# Reshaping a minibinder against a DUF2750 protein

The starting design is a 67-residue minibinder with a short strand, a loop and two helices. It lies against a DUF2750 domain-containing protein from Aeromonadales, whose sequence here may be a single domain. All structures and binding effects below are computed, and none is measured.

Target: MSDSHQQDYQRFLDEVTANHVMWGVRFGEEWVVCDSSEFEDTEVMPVWSTEAEAKAQCIDEWAEYIPFEISLAEFLEVWVEDMSEDGVRIGPNWDEDLDGVELDVLELVKALA

Starting design: SPKIKSMNAGGVGESLPDIILKLARKLLKEAEEIAKNNPGDTEMIRDLIETAEALIILWEKVKAAEQ

Backbone model:
Amino acid sequence: MSDSHQQDYQRFLDEVTANHVMWGVRFGEEWVVCDSSEFEDTEVMPVWSTEAEAKAQCIDEWAEYIPFEISLAEFLEVWVEDMSEDGVRIGPNWDEDLDGVELDVLELVKALA
Amino acid sequence: SPKIKSMNAGGVGESLPDIILKLARKLLKEAEEIAKNNPGDTEMIRDLIETAEALIILWEKVKAAEQ
């Protein structure tokens, strides 16, 4: 894990706890997930602390995708349980090459404090 | 390549502080059940308790910001 990726992750935590919102990338009614770099048969959902960063990913093969808001309340009430049940990990504030910290969703919840 | 997963878009009827506390209580209850049924799973029990403690800290931050 590089220092820049750790800084991006810390910024995600700071901004989400301040603003109570994050953004994913969505096509139609379905959200983007990527393959995990750490585990086989494991998916990672990238999320960003700003709409602009999520929007910046909507290029090339993702040009038809749209940034979409997930409130912190919705994340904690619905997403944490659903992602945990399905074994989906989370990727906060990944860079333009989709590189960044990858972690279990409950680890992210713990870190939000 | 991206794999799309559909999530329900149901509305949230509870406040953020209430949802935080609800999750913290759920995790503590899960830790209690594991402690009763599988007491040797000390790392899992500890992780759930620590996550619930973090949620209480988050709750305090959110409540302070509402003032």
């Amino acid at each position: 894990m590089s220092d820049s990726h750790q800084q991006d992750y810390q910024r995600f935590l700071d901004e989400v706890t301040a603003n109570h919102v994050m953004w994913g990338v969505r096509f139609g009614e379905e959200w983007v997930v990527c393959d995990s770099s750490e585990f086989e048969d494991t998916e990672v959902m990238p999320v960003w602390s700003t709409e602009a960063e999520a929007k910046a990913q909507c290029i090339d093969e993702w040009a038809e995708y749209i940034p979409f808001e997930i409130s912190l309340a919705e994340f904690l009430e619905v997403w944490v349980e659903d992602m945990s049940e399905d074994g989906v990990r989370i990727g906060p504030n990944w860079d333009e090459d989709l590189d960044g910290v990858e972690l279990d969703v409950l680890e992210l919840v713990k870190a939000l404090a | 390549s991206p794999k799309i997963k559909s999530m329900n878009a149901g509305g949230v009827g509870e406040s953020l502080p209430d949802i935080i506390l609800k999750l913290a209580r759920k995790l503590l209850k899960e830790a209690e059940e594991i402690a009763k049924n599988n007491p040797g799973d000390t790392e899992m029990i500890r992780d759930l308790i620590e996550t619930a403690e973090a949620l209480i800290i988050l709750w305090e931050k959110v409540k302070a910001a509402e003032q």

The binder's strand pairs through its backbone with target W31 and V33. Its first helix rests on target A73 and L76, with binder K22 and K26 forming salt bridges to target E77 and E81. Its second helix covers target V109, K110 and A113.

Each mutant changes the working design, meaning the best binder so far, and is compared with it.

## The strand and the second helix

If we introduce I4L, L55E and L58M, the prediction is much looser binding. In the working design, strand residue I4 fits against target E30, W31 and Y65. On the second helix, L55 contacts target V109, and L58 grazes target T17, L112 and A113. The mutant has no reliable pose to inspect. A charge beside the nonpolar valine is a plausible cost, though the changes cannot be separated.

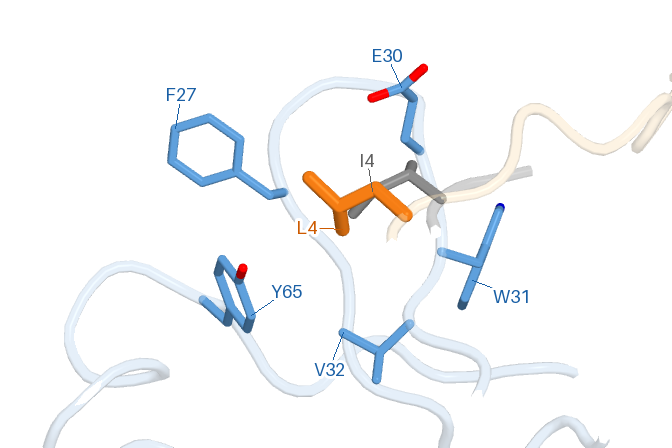
I4L beside target F27, E30, W31, V32 and Y65, with the old side chain gray, the new one orange and target residues blue. These views use one predicted model apiece and draw its polar contacts as dashes; the text follows the consensus of the predictions, so the two can differ.

Against this target, the mutant with D47H and A54I is predicted to be a far worse binder than the working design. Both positions are on the second helix, where D47 forms a salt bridge with target K110 and A54 nestles against the same lysine. No dependable pose emerges. Histidine gives up the negative charge, and isoleucine may be too bulky for alanine's place.

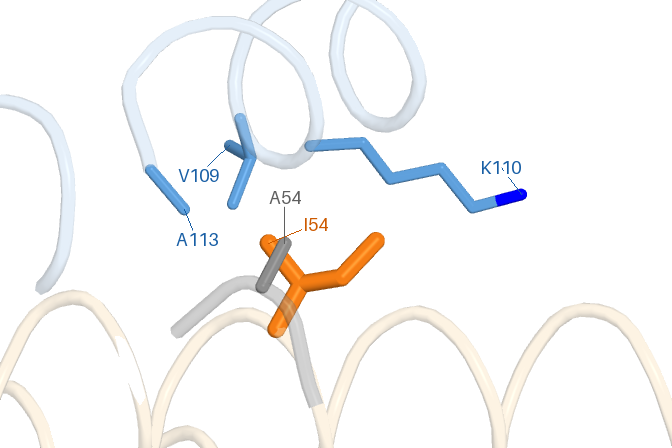
A54I beside target V109, K110 and A113.

The mutant with V12N, I57Q and L58Y is expected to bind much worse. Loop residue V12 normally lies on target A73 and E74, while I57 on the second helix meets target A113 next to L58. The mutant's placement is uncertain, but swapping aliphatic side chains for more polar ones may spoil these contacts.

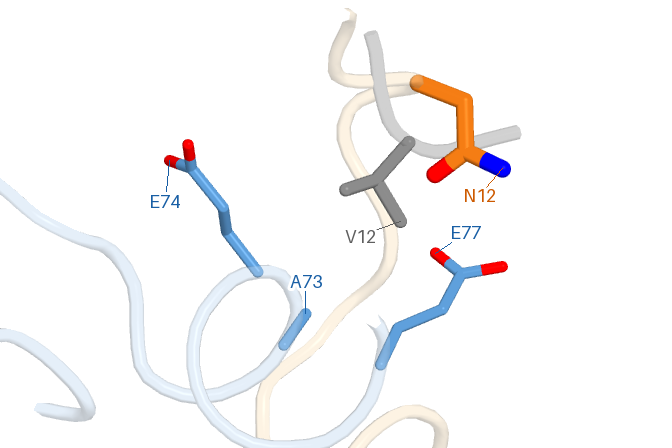
V12N, laid onto the earlier pose, beside target A73, E74 and E77.

## The N-terminal segment and neighbouring helices

With K3D, K5Y and M44R, the models show tighter binding. Strand positions 3 and 5 keep their backbone hydrogen bonds to target V33 and W31. Y5 also lays its ring against target V33, W79, M83, D86 and V88, and hydrogen-bonds to D86 and the backbone of D82. Binder P2 gains contact with target E61 and Y65, and M7 pairs with the backbone of target E29.

D3, however, sits near the like charges of target D35 and E43, and R44 on the second helix only brushes target L106. Tyrosine is the likeliest contributor, though it is not tested alone. This mutant becomes the working design.

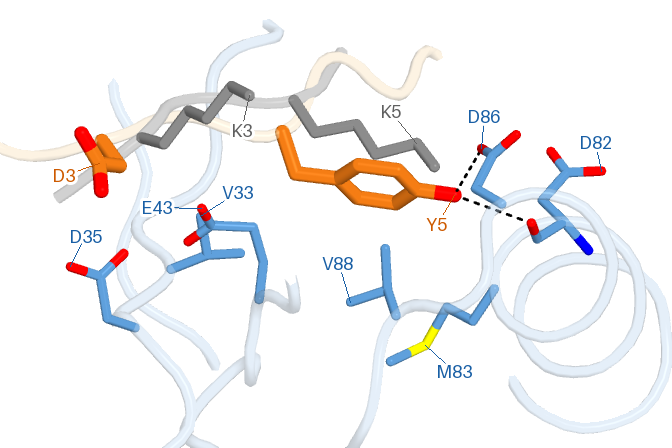
K5Y and K3D beside target V33, D35, E43, D82, M83, D86 and V88.

The S6G mutant is predicted to be about as good a binder as the working design. Just past the strand, serine skims target E29 and E30, whereas glycine hydrogen-bonds through its backbone to target R26. The pose shifts, and binder P2 leaves target E61, W62 and Y65, perhaps cancelling any gain. The change is set aside.

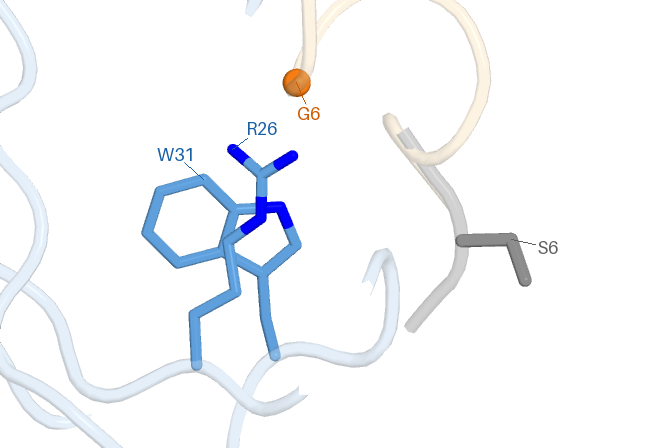
S6G beside target R26 and W31, with the old binder laid onto the new pose.

The mutant with A54G and L58F binds far worse in the prediction. On the second helix, A54 rests on target K110 and L58 lightly touches target L76, L112 and A113. No credible pose is found. Glycine removes a methyl group and tends to destabilize helices, while phenylalanine may crowd the site. We keep the working design.

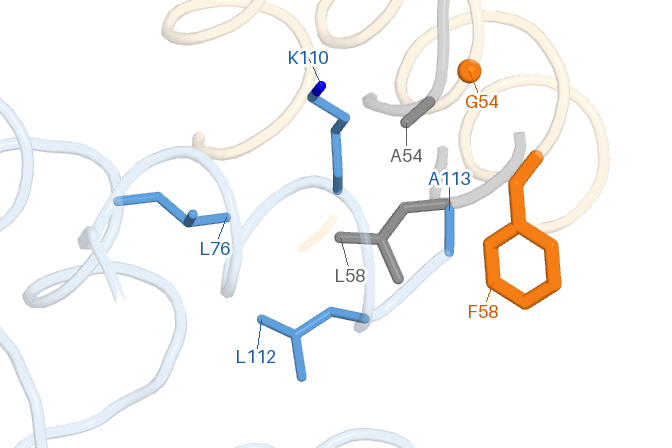
L58F and A54G, laid onto the earlier pose, near target L76, K110, L112 and A113.

If we introduce S1Y and L23D, we see much looser predicted binding. The N-terminal serine grazes target E61, while tyrosine finds no lasting contact. On the first helix, D23 still lies on target L76 as leucine did, and binder V12 loses target A73. Pressing a carboxylate against a leucine, on an already acidic surface, is the more likely problem.

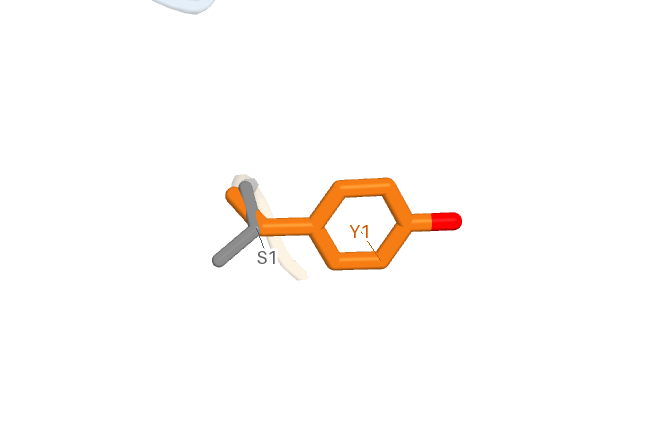
S1Y, with no target residue close enough to draw.

The mutant with D3R, Y5H and I20N is modelled as roughly the equal of the working design. On the strand, R3 replaces repulsion with salt bridges to target D35 and E43. H5 keeps the backbone pairing and target V33 but loses tyrosine's other contacts. First-helix position 20 stays peripheral, brushing target E77 instead of L76. The pose shifts, and better charge matching may offset lost packing. Nothing is carried forward.

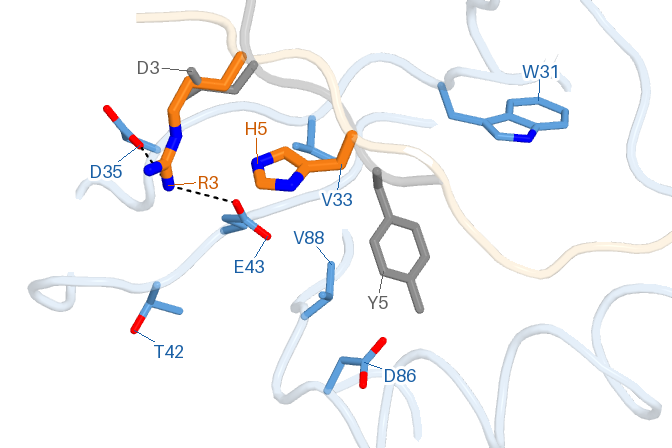
Y5H and D3R near target W31, V33, D35, T42, E43, D86 and V88.

The mutant with I4V, K22Q and E50A is expected to bind about as well. On the strand, I4 now contacts target E30, and V4 adds W31 and Y65, although binder D3 and Y5 loosen from target V33. Q22 on the first helix loses the salt bridge to target E77, and A50 on the second loses the one to target K110. Those bridges appear dispensable in this combination, but the working design stays.

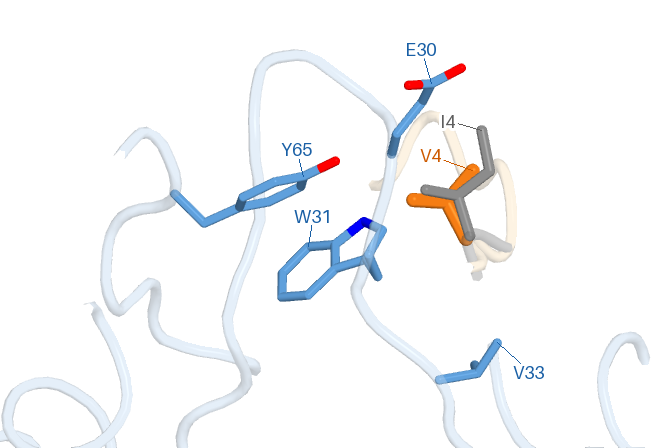
I4V beside target E30, W31, V33 and Y65.

## The first helix and the acidic patch

Introducing E30K gives tighter predicted binding. The binder's glutamate, on the first helix, has no persistent target contact, and the lysine only just reaches target E85. Elsewhere, binder T51 settles on target L106. With so little direct contact, the benefit probably comes from reversing a charge near target E81 and E85, since electrostatics acts at a distance. E30K joins the working design.

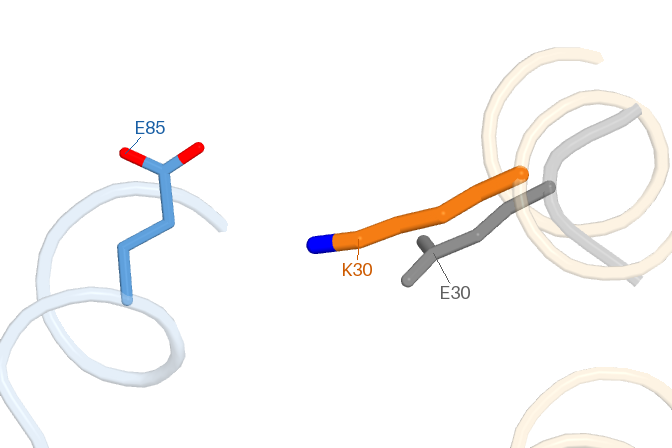
E30K beside target E85.

The mutant with S6G and K26R is predicted to be a better binder than the working design. Loop position 6 goes from grazing the target to no regular contact. On the first helix, R26 keeps lysine's salt bridge to target E81, and binder K30 now bridges to both E81 and E85. Meanwhile, binder Y5 lets go of target D82, M83 and D86.

Arginine's broad charged group may help organize this patch. S6G alone was neutral earlier, which points toward K26R, but that was before E30K. Both changes are carried forward.

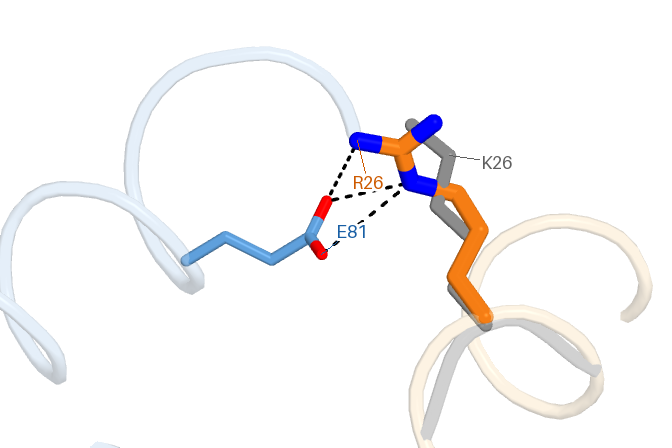
K26R beside target E81.

The mutant with L16V, R26H and A54L is computed to bind much worse. On the first helix, L16 fits among target H20, L72 and A73, and R26 pairs with target E81. On the second, A54 meets target K110. The mutant lacks a trustworthy pose. Valine has less reach, histidine is mostly uncharged and leucine adds bulk, so any of them could be responsible.

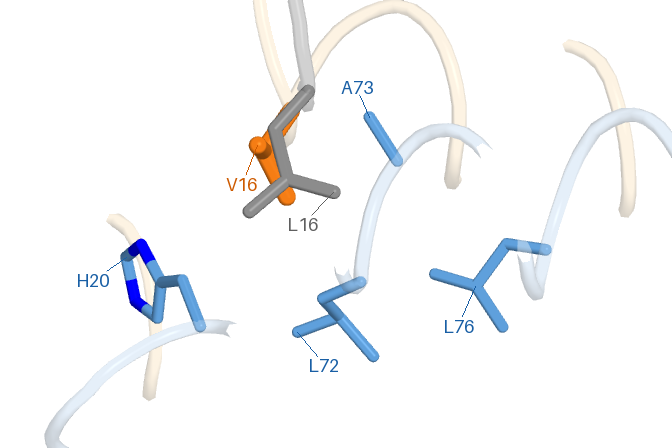
L16V beside target H20, L72, A73 and L76.

## The N-terminus and both helices

If we introduce P2Y, predicted binding holds steady. Proline, just before the strand, skims target V32, V33 and Y65. Tyrosine lies on V33 and, having the amide hydrogen that proline lacks, can pair with the backbone of target W31. Binder I4 also gains target W79. The contacts do not explain why this brings no advantage, and the change is not kept.

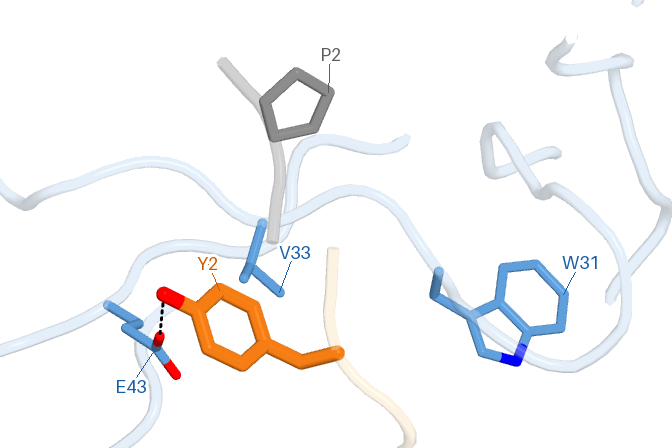
P2Y near target W31, V33 and E43, with the old binder laid onto the new pose.

The mutant with S1R and A54V is predicted to be a worse binder than the working design. The terminal serine has no stable contact, and arginine merely brushes target D86. On the second helix, V54 keeps target K110 and adds A113, but binder I57 loses A113 and V62 loses target H20. Binder K30 also drops its bridge to target E81. The branched valine may prop the helix away from the surface.

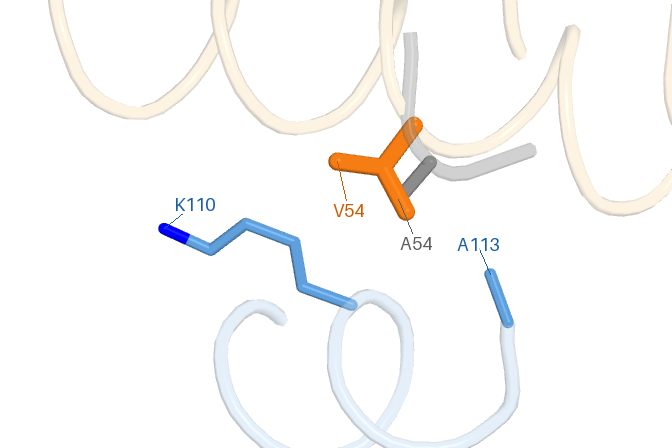
A54V beside target K110 and A113.

The mutant with V12T, R26K and K30Q is expected to bind worse. In the loop, where valine has no sustained contact by now, T12 hydrogen-bonds to target E77. On the first helix, K26 retains the bridge to target E81, but Q30 loses those to E81 and E85, and binder L23 comes away from E81. The lost positive charge probably outweighs the new hydrogen bonding, consistent with the E30K result.

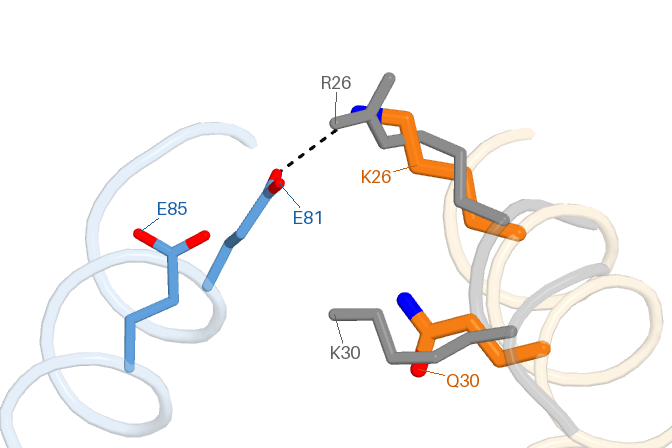
R26K and K30Q near target E81 and E85.

With R26F and L27I, both on the first helix, the models show far looser binding. F26 lies against target E81 but cannot form arginine's salt bridge. Position 27 moves from grazing target E81 to contacting L106. The pose shifts, with binder L16 leaving target H20 and L72, and K22 losing target E77. New nonpolar contact seems a poor substitute for the charge pairing and original fit.

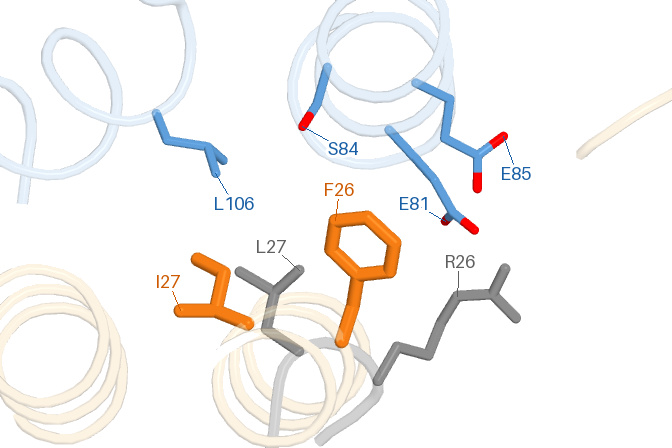
R26F and L27I near target E81, S84, E85 and L106.

The mutant with L48T, T51I and L55Q is predicted to be a far worse binder than the working design. All lie on the second helix, where L48 brushes target L106, T51 fits against target L106, V109 and K110, and L55 covers V109. No convincing pose results. Isoleucine may overfill threonine's space, and glutamine, like glutamate earlier, puts a polar group against the valine.

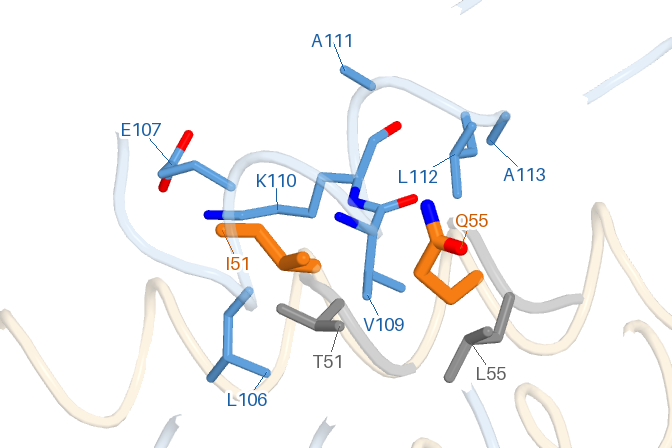
T51I and L55Q, laid onto the earlier pose, near target L106, E107, V109, K110, L112 and A113.

## The whole interface

The best design carries K3D, K5Y, S6G, K26R, E30K and M44R. It is predicted to bind far better than the start, with a confidently modelled interface.

Final design: SPDIYGMNAGGVGESLPDIILKLARRLLKKAEEIAKNNPGDTERIRDLIETAEALIILWEKVKAAEQ

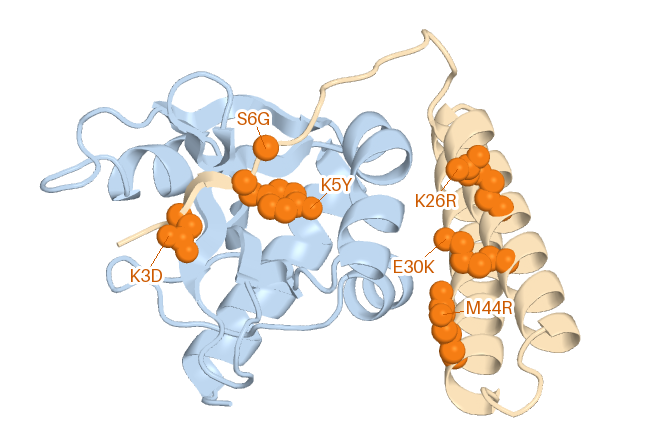
The final complex, with the target pale blue, the binder pale orange and side chains that differ from the start as orange spheres.

The predictions favor a first helix with nonpolar L16, I19 and L23 over target L72, A73 and L76, and positive charge facing target E81 and E85. Lysine at binder position 30 has the clearest support, since it was tested alone. Arginine is favored at position 26, while K22 adds a bridge to target E77.

On the second helix, the predictions favor the original fit against target L106, V109, K110 and A113. That means small T51 and A54, aliphatic L55, I57 and L58, and acidic D47 near K110. The N-terminal segment is more tolerant. Y5 arrived with a predicted gain, but its contacts are not prominent in the final model, and D3 still faces a like charge at target E43.

The models argue against polar or charged residues at binder positions 23 and 55, loss of positive charge at 26 and 30, glycine or larger side chains at 54, and aromatic rings at 58. These warnings come from mutants with several changes, so they are firmer about each region than about any single residue.